# Fitting a nanobody to the helices of an OmpH family protein

A helical surface that mixes oily and charged side chains poses an awkward chemical problem. A binder has to cover leucine, methionine and phenylalanine while accommodating the lysines, arginines and glutamates beside them. Our example is a bacterial OmpH family outer membrane protein, and the binder is a nanobody.

The target sequence: MWLQSNAIPATVSPVFMKKSLSILFALTLAAPIAAFAQGTAKIGTVDMQRAFKEYNKTKEAEVKINDAKNAAKKEYDDRAEAYKRALDEINNLNKQLESPALSADKKTGMAKERDDKIANIKSMEREISDFRQTRERQLQEQLMRMREGIVKEITDVVMEKVKAKSLDFVLDKSGISINGVPVVLYAPDNIDFTNEIIDTLNKPGRATASTASNKKTAASASTTPAARAKP

The starting nanobody: QVQLQESGGGLVQPGGSLRLSCAASGRISSNALASWFRQAPGKEREFVAVALLGSDVAFYADSVQGRFTVSRDDAKNTVYLQMNSLKPEDTAVYYCAIREGDRSSGDYDYWGQGTQVTVSS

Folding the sequences together gives this model.
Amino acid sequence: MWLQSNAIPATVSPVFMKKSLSILFALTLAAPIAAFAQGTAKIGTVDMQRAFKEYNKTKEAEVKINDAKNAAKKEYDDRAEAYKRALDEINNLNKQLESPALSADKKTGMAKERDDKIANIKSMEREISDFRQTRERQLQEQLMRMREGIVKEITDVVMEKVKAKSLDFVLDKSGISINGVPVVLYAPDNIDFTNEIIDTLNKPGRATASTASNKKTAASASTTPAARAKP
Amino acid sequence: QVQLQESGGGLVQPGGSLRLSCAASGRISSNALASWFRQAPGKEREFVAVALLGSDVAFYADSVQGRFTVSRDDAKNTVYLQMNSLKPEDTAVYYCAIREGDRSSGDYDYWGQGTQVTVSS
């Protein structure tokens, strides 16, 4: 900073020097202040767990999983009923084989029939066990696929809001540290945009961000609605 | 790496209740799959329950439906199995398992060492 008061003639004395110094001082202060303001981060928060739970698609997926579970239970119950009837047949044969009126030839024939039915029971047991295990695995895989799709859709909406709000960082308020405490210990409520995310996710016809980004970068969710095609 | 530790097992009378805990030593996803399995002596390990954390979605083996409930304490990074109306056939070692990888091979990523539950009169 150069002070003109040391070099200024008397006619350009205090008033002119003050004006020149004020202009230079104002420009110098403005430059550092502007640089400091440009370094300030814009931070937002989102409760990702709440967004996941309150997204209508999560609720629809819960219904779909329940329907698949109930269908699998019905198939299992039908097999279990057939197995119970087969056991009853074996018990009836065992009871008839106790009769003293049976000839040796008839006892041999009925014992063969019973033994054949016992072998069939073992096959039915394996089929029931295999069916149960397969359905349990399929439901778990369906849950994982639905989770992956829902998380991606929520994340995509979060990224749209990052651009619209010019945010530098977004923190997940639902994050838990190794010590069992929230990773985000404090944030003002006014930087939280969780409700906005949920409202956007649940809005019918939510192609607005896709429409705004569609002019040059095509193949967005609006042009490929099957981007998450497999529930 | 995440390690899982079950606790809360023990000896209980038929009709009694226990709550099993599955504590994670590291970060798990807030929307992971959390499952419980059990293995009785001389039997194969069998499915008991699964929950999609961060939602109300859960399903149970038919043998425990209506008696067992999976829950989570988000503050403690812990998954629970509430077991009510216990029967002798519930006697087993109980294991918790967590699956959180988006690109997992279909197997669970983490397993606990197990806790013994014994239901005996």

Residues are numbered sequentially along each chain, without an antibody numbering scheme. All structures and binding effects here are computed, and none is measured in a laboratory.

## CDR1, CDR2 and the charged rim

G54W: a much worse binder, by prediction. The nanobody's Gly54, in CDR2, only grazes the target's Gln49, Phe52 and Lys53, and with tryptophan there no convincing complex emerges. The loop may lack room for the ring, or need glycine's flexibility.

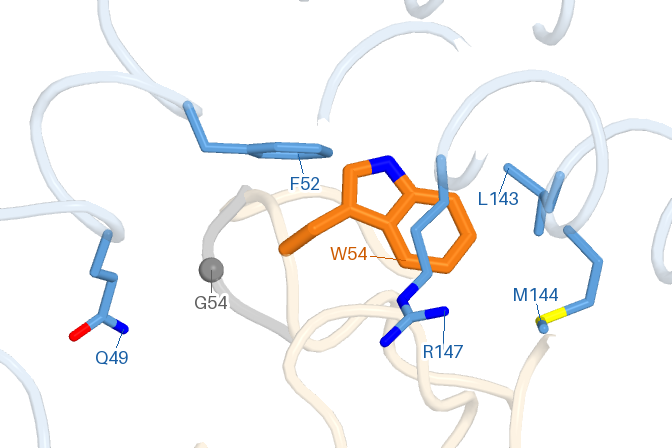
G54W overlaid on the earlier pose near target Gln49, Phe52 and Arg147, with the old side chain gray, the new one orange and target residues blue. These views use one predicted model apiece and draw its polar contacts as dashes; only those that persist from model to model count as bonds in the text.

The S30I+D56R+D102Q change is predicted to hurt binding badly. In the starting design, Ser30 brushes target Gln49, Asp56 forms a salt bridge with target Lys53 while lying near Glu62, and CDR3's Asp102 rests against the like-charged target Glu148. The variant has no reliable pose. Arginine could repel Lys53, but no single substitution can be blamed.

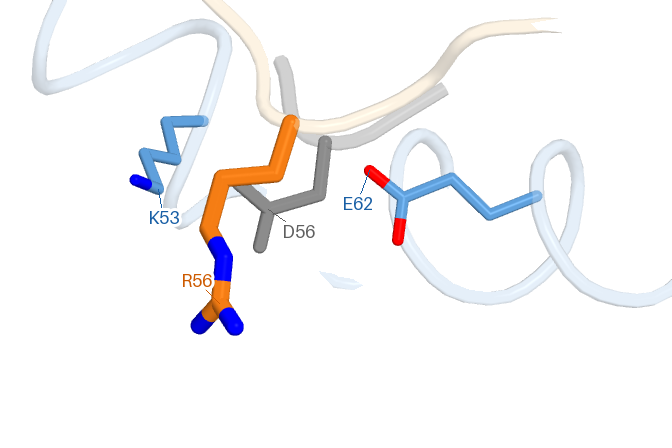
D56R overlaid on the earlier pose, with target Lys53 and Glu62.

Here N31G is examined. Predicted binding is sharply diminished by it. Asn31, in CDR1, lies against target Arg147 and hydrogen-bonds to it through both backbone and side chain. Glycine removes the amide and loosens the backbone, which may explain why the model cannot place this variant.

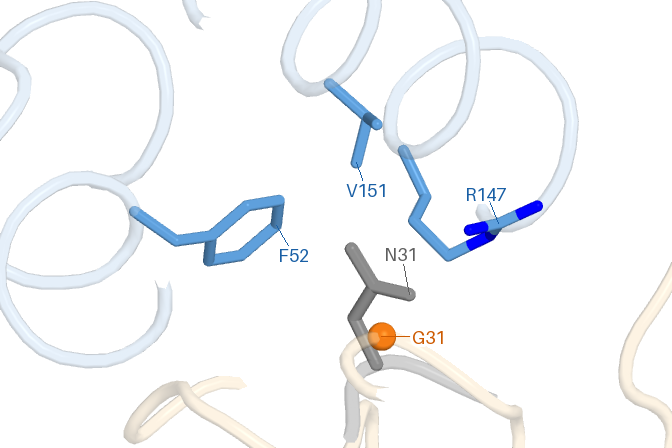
N31G, with target Phe52, Arg147 and Val151.

The D56N variant looks like a far better binder than the running best in the model. Asparagine gives up the salt bridge to target Lys53 and only skims Glu62, but it no longer holds a negative charge near that glutamate. Relieving the repulsion seems to be worth more than the lost bridge. The nanobody's Leu52, Val57 and Phe59 gain contact with target Leu143, Ala61 and Gln140 respectively, although Asn31 loses its packing against Arg147. D56N is carried forward.

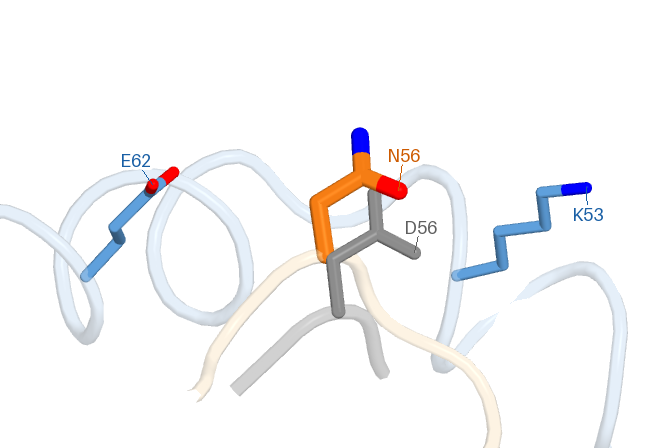
D56N, with target Lys53 and Glu62.

## CDR2 and the patch around target Ile65 and Leu143

Against the target, the L53F+F59L variant is predicted to perform far worse than the running best. Leu53 has little contact beyond a touch of target Phe52, whereas Phe59 covers target Ile65, Leu139 and Gln140. No dependable pose remains, and either added bulk at 53 or lost bulk at 59 could be responsible.

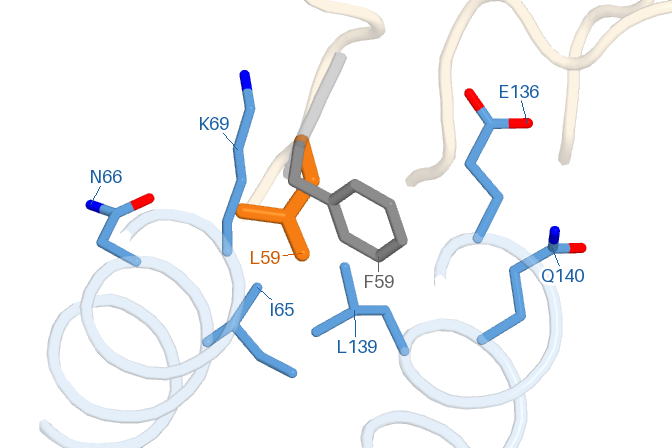
F59L overlaid on the earlier pose, with target Ile65, Leu139 and Gln140.

F59S+G106R: a worse binder in the calculation. The nanobody docks differently. Ser59 leaves the patch that phenylalanine covered, lying against target Lys59 and hydrogen-bonding to Glu62. In CDR3, where Gly106 skirted target Arg137 and Glu141, arginine now meets Tyr55. These new contacts evidently do not make up for the original arrangement.

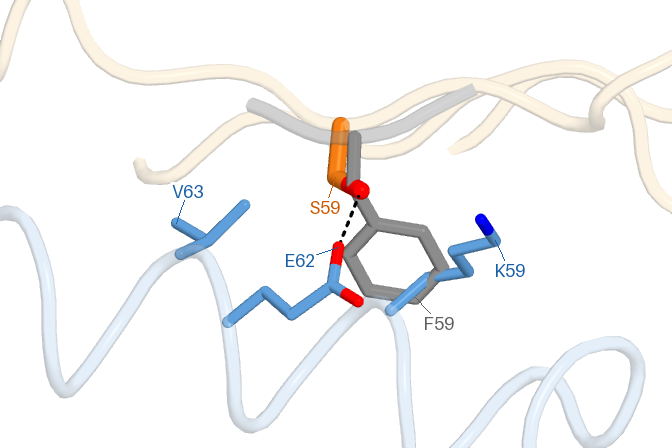
F59S, with the old binder overlaid on the new pose near target Lys59, Glu62 and Val63.

The F59L change alone greatly hurts predicted binding. Once again there is no credible complex, so this substitution suffices to explain the loss with L53F+F59L. In this design, leucine apparently cannot replace the ring's broad contact with target Ile65, Leu139 and Gln140.

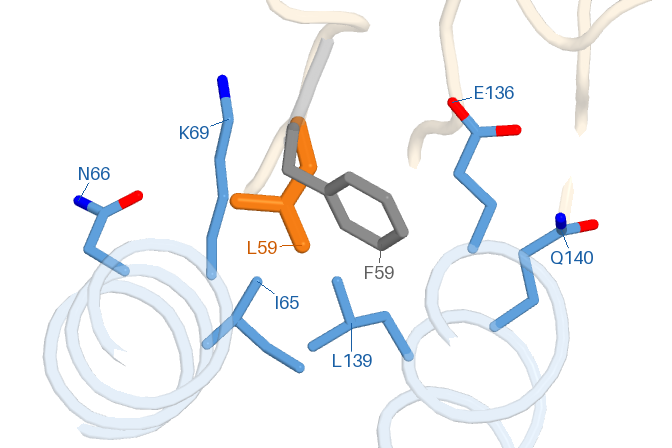
F59L overlaid on the earlier pose, with target Ile65, Lys69, Leu139 and Gln140.

Here V57I is examined. Modelled binding is essentially unaffected by it. Isoleucine sits against the same target residues as valine, Ala61, Glu62 and Leu143, while the nanobody's Phe59 gains contact with Lys69. The extra carbon fits without clear benefit, so the running best keeps valine.

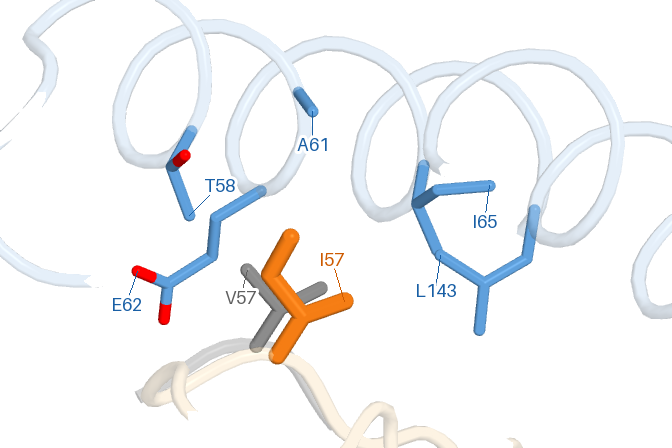
V57I, with target Ala61, Glu62 and Leu143.

The S29A+G54R+A58F variant looks like a much weaker binder than the running best, with no trustworthy pose predicted. Alanine removes the hydroxyl that bonds Ser29 to target Arg147. Arginine replaces Gly54 near target Phe52 and the like-charged Lys53, and phenylalanine enlarges Ala58, which only grazed target Asn66. Any of these could be the cause.

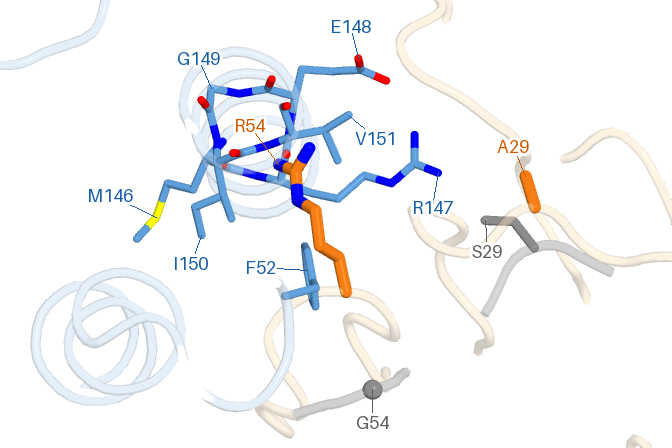
G54R and S29A overlaid on the earlier pose, with target Phe52, Arg147 and Val151.

Against the target, the L52I+L53H+G106Y variant is expected to perform far worse than the running best. Leu52 nestles against target Phe52, Leu143 and Arg147, while Leu53 and Gly106 make only glancing contacts. Isoleucine branches closer to the backbone and might spoil that fit, but the variant yields no clear pose from which to judge.

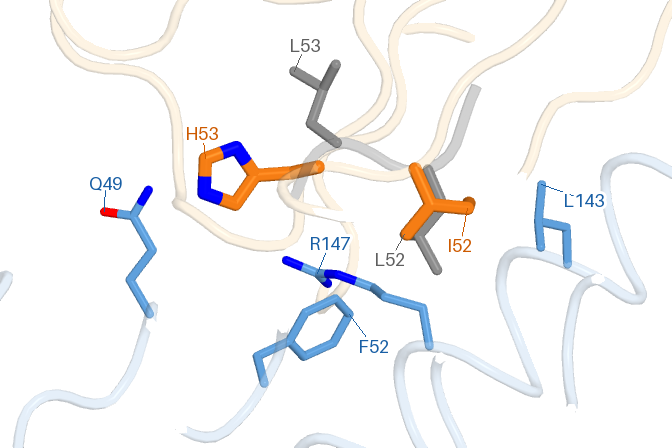
L52I and L53H overlaid on the earlier pose, with target Phe52, Leu143 and Arg147.

## The helix carrying target Met144

V57I+R99W: a better predicted binder. In CDR3, Arg99 formed a salt bridge with target Glu141 and leaned on Met144. Tryptophan drops the bridge and spreads across Met144 and Glu148. Ile57 adds target Ile65 to its contacts, and the nanobody's Leu33 and Tyr108 reach Arg147 and Met144 respectively, though its Val50 leaves Leu143. Since V57I alone was neutral, tryptophan probably drives the gain, perhaps with help from isoleucine. Both are kept.

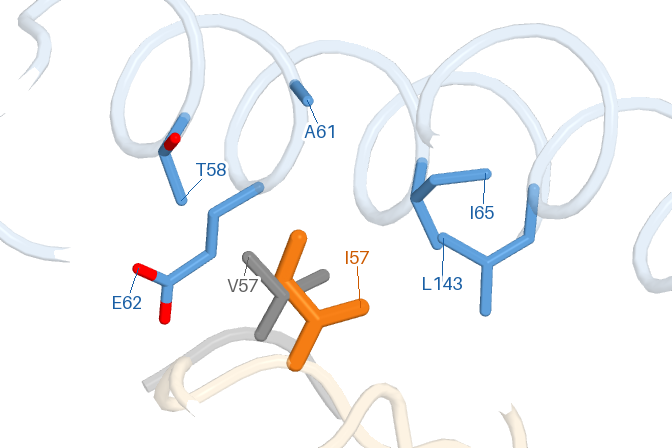
V57I, with target Ala61, Glu62, Ile65 and Leu143.

The L33R change is computed to hurt binding severely. Leu33, in CDR1, lies against target Leu143, Met144 and Arg147, and with arginine the model finds no convincing complex. A positive charge is probably unwelcome on this oily surface, especially beside another arginine.

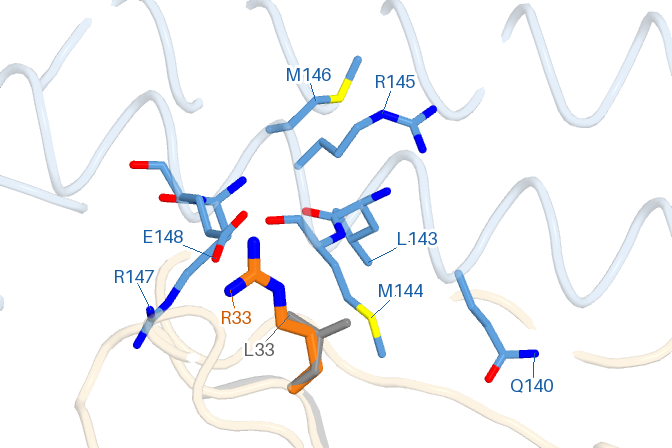
L33R overlaid on the earlier pose, with target Leu143, Met144 and Arg147.

Here G26E+F59L+G106Y is examined. Predicted binding is enhanced by it. Where Gly106 hardly reached the target, tyrosine lies along Met144, Arg145 and Glu148 and hydrogen-bonds to that glutamate. Leu59 keeps target Ile65 and trades Leu139 and Gln140 for Lys69. Glu26, in CDR1, only brushes target Ile178, as glycine did.

Tyrosine's new surface is an appealing explanation, but this candidate does not separate the substitutions. All three carry forward, including the F59L that was so costly in an earlier background.

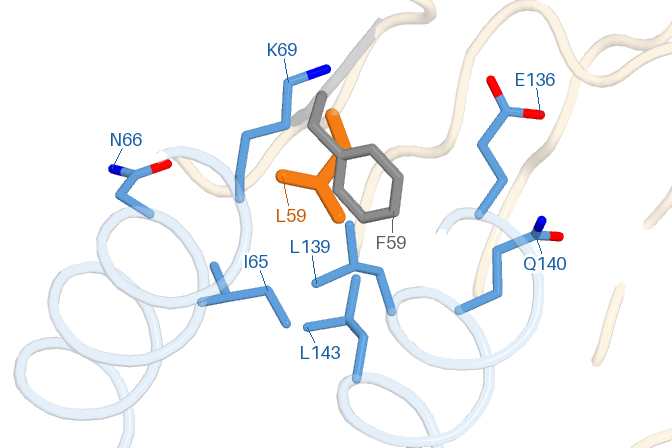
F59L, with target Ile65, Lys69, Leu139 and Gln140.

## CDR3 and position 59

The W99F variant looks like neither a better nor a worse binder than the running best in the prediction. Phenylalanine still covers target Met144 and Glu148 but misses Arg147. The nanobody's Tyr106 loses its hold on Glu148 and its Glu46 loses a salt bridge to Arg132, while Leu59 gains Leu139. A smaller ring seems adequate, and those lost contacts appear dispensable here. Trp99 stays.

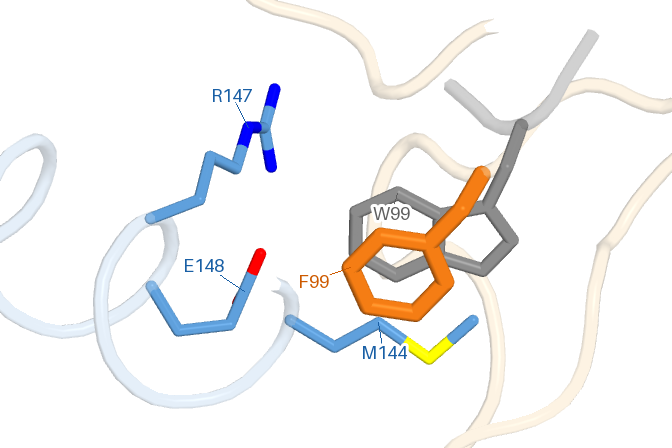
W99F, with target Met144, Arg147 and Glu148.

Against the target, the W99I+Y106V variant is predicted to perform worse than the running best. Both smaller side chains reach only Met144, giving up the rings' contacts with Arg145, Arg147 and Glu148. The nanobody also loses Ser29's hydrogen bond to Arg147 and Glu46's salt bridge, and packing around Ile57 and Leu59 rearranges. Aromatic breadth seems useful here, though the two positions cannot be weighed separately.

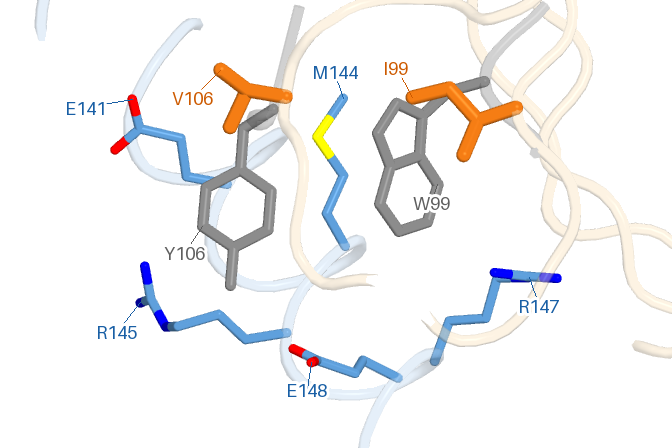
W99I and Y106V, with target Met144, Arg145, Arg147 and Glu148.

L59F: a far worse binder, according to the model. Leucine rested on target Ile65 and Lys69, but the restored phenylalanine finds no stable contact. The pose shifts, separating the nanobody's Leu33 from Arg147 and its Glu46 from Arg132. The preference at 59 has thus reversed, presumably because the other substitutions alter how the nanobody sits. The contacts do not reveal exactly how.

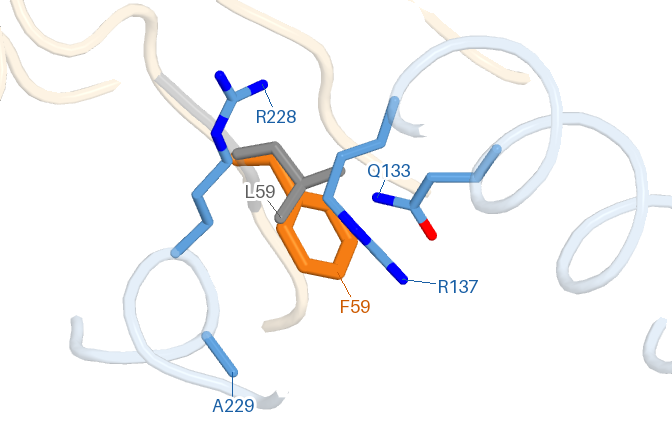
L59F, with the old binder overlaid on the new pose near target Gln133, Arg137, Arg228 and Ala229.

## What this target wants

The best design carries G26E+D56N+V57I+F59L+R99W+G106Y. It is predicted to bind far better than the start, with a confidently modelled interface.

Its sequence: QVQLQESGGGLVQPGGSLRLSCAASERISSNALASWFRQAPGKEREFVAVALLGSNIALYADSVQGRFTVSRDDAKNTVYLQMNSLKPEDTAVYYCAIWEGDRSSYDYDYWGQGTQVTVSS

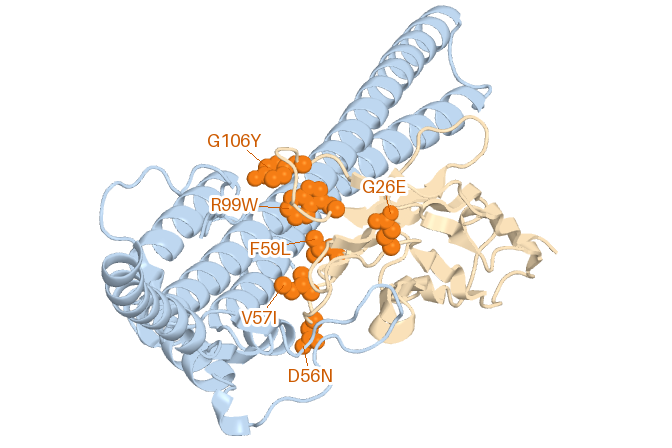
The final complex, with the target pale blue, the nanobody pale orange and side chains that differ from the start as orange spheres.

The predictions favor a hydrophobic center, with the nanobody's Leu33, Leu52 and Ile57 gathered around target Leu143. Beside it, they favor aromatic rings over target Met144 and Glu148: tryptophan or phenylalanine at 99, together with tyrosine at 106. Target Arg147 is met by small polar side chains, Asn31 and the less directly tested Ser29. Near target Glu62, neutral asparagine at 56 is preferred to aspartate, even at the cost of a salt bridge.

Position 59 calls for a hydrophobic side chain against target Ile65, sized to its context: phenylalanine in the earlier design and leucine in the final one. The predictions argue against arginine at 33, glycine at 31, a bulky replacement for Gly54, and shrinking both CDR3 rings to aliphatic side chains at once.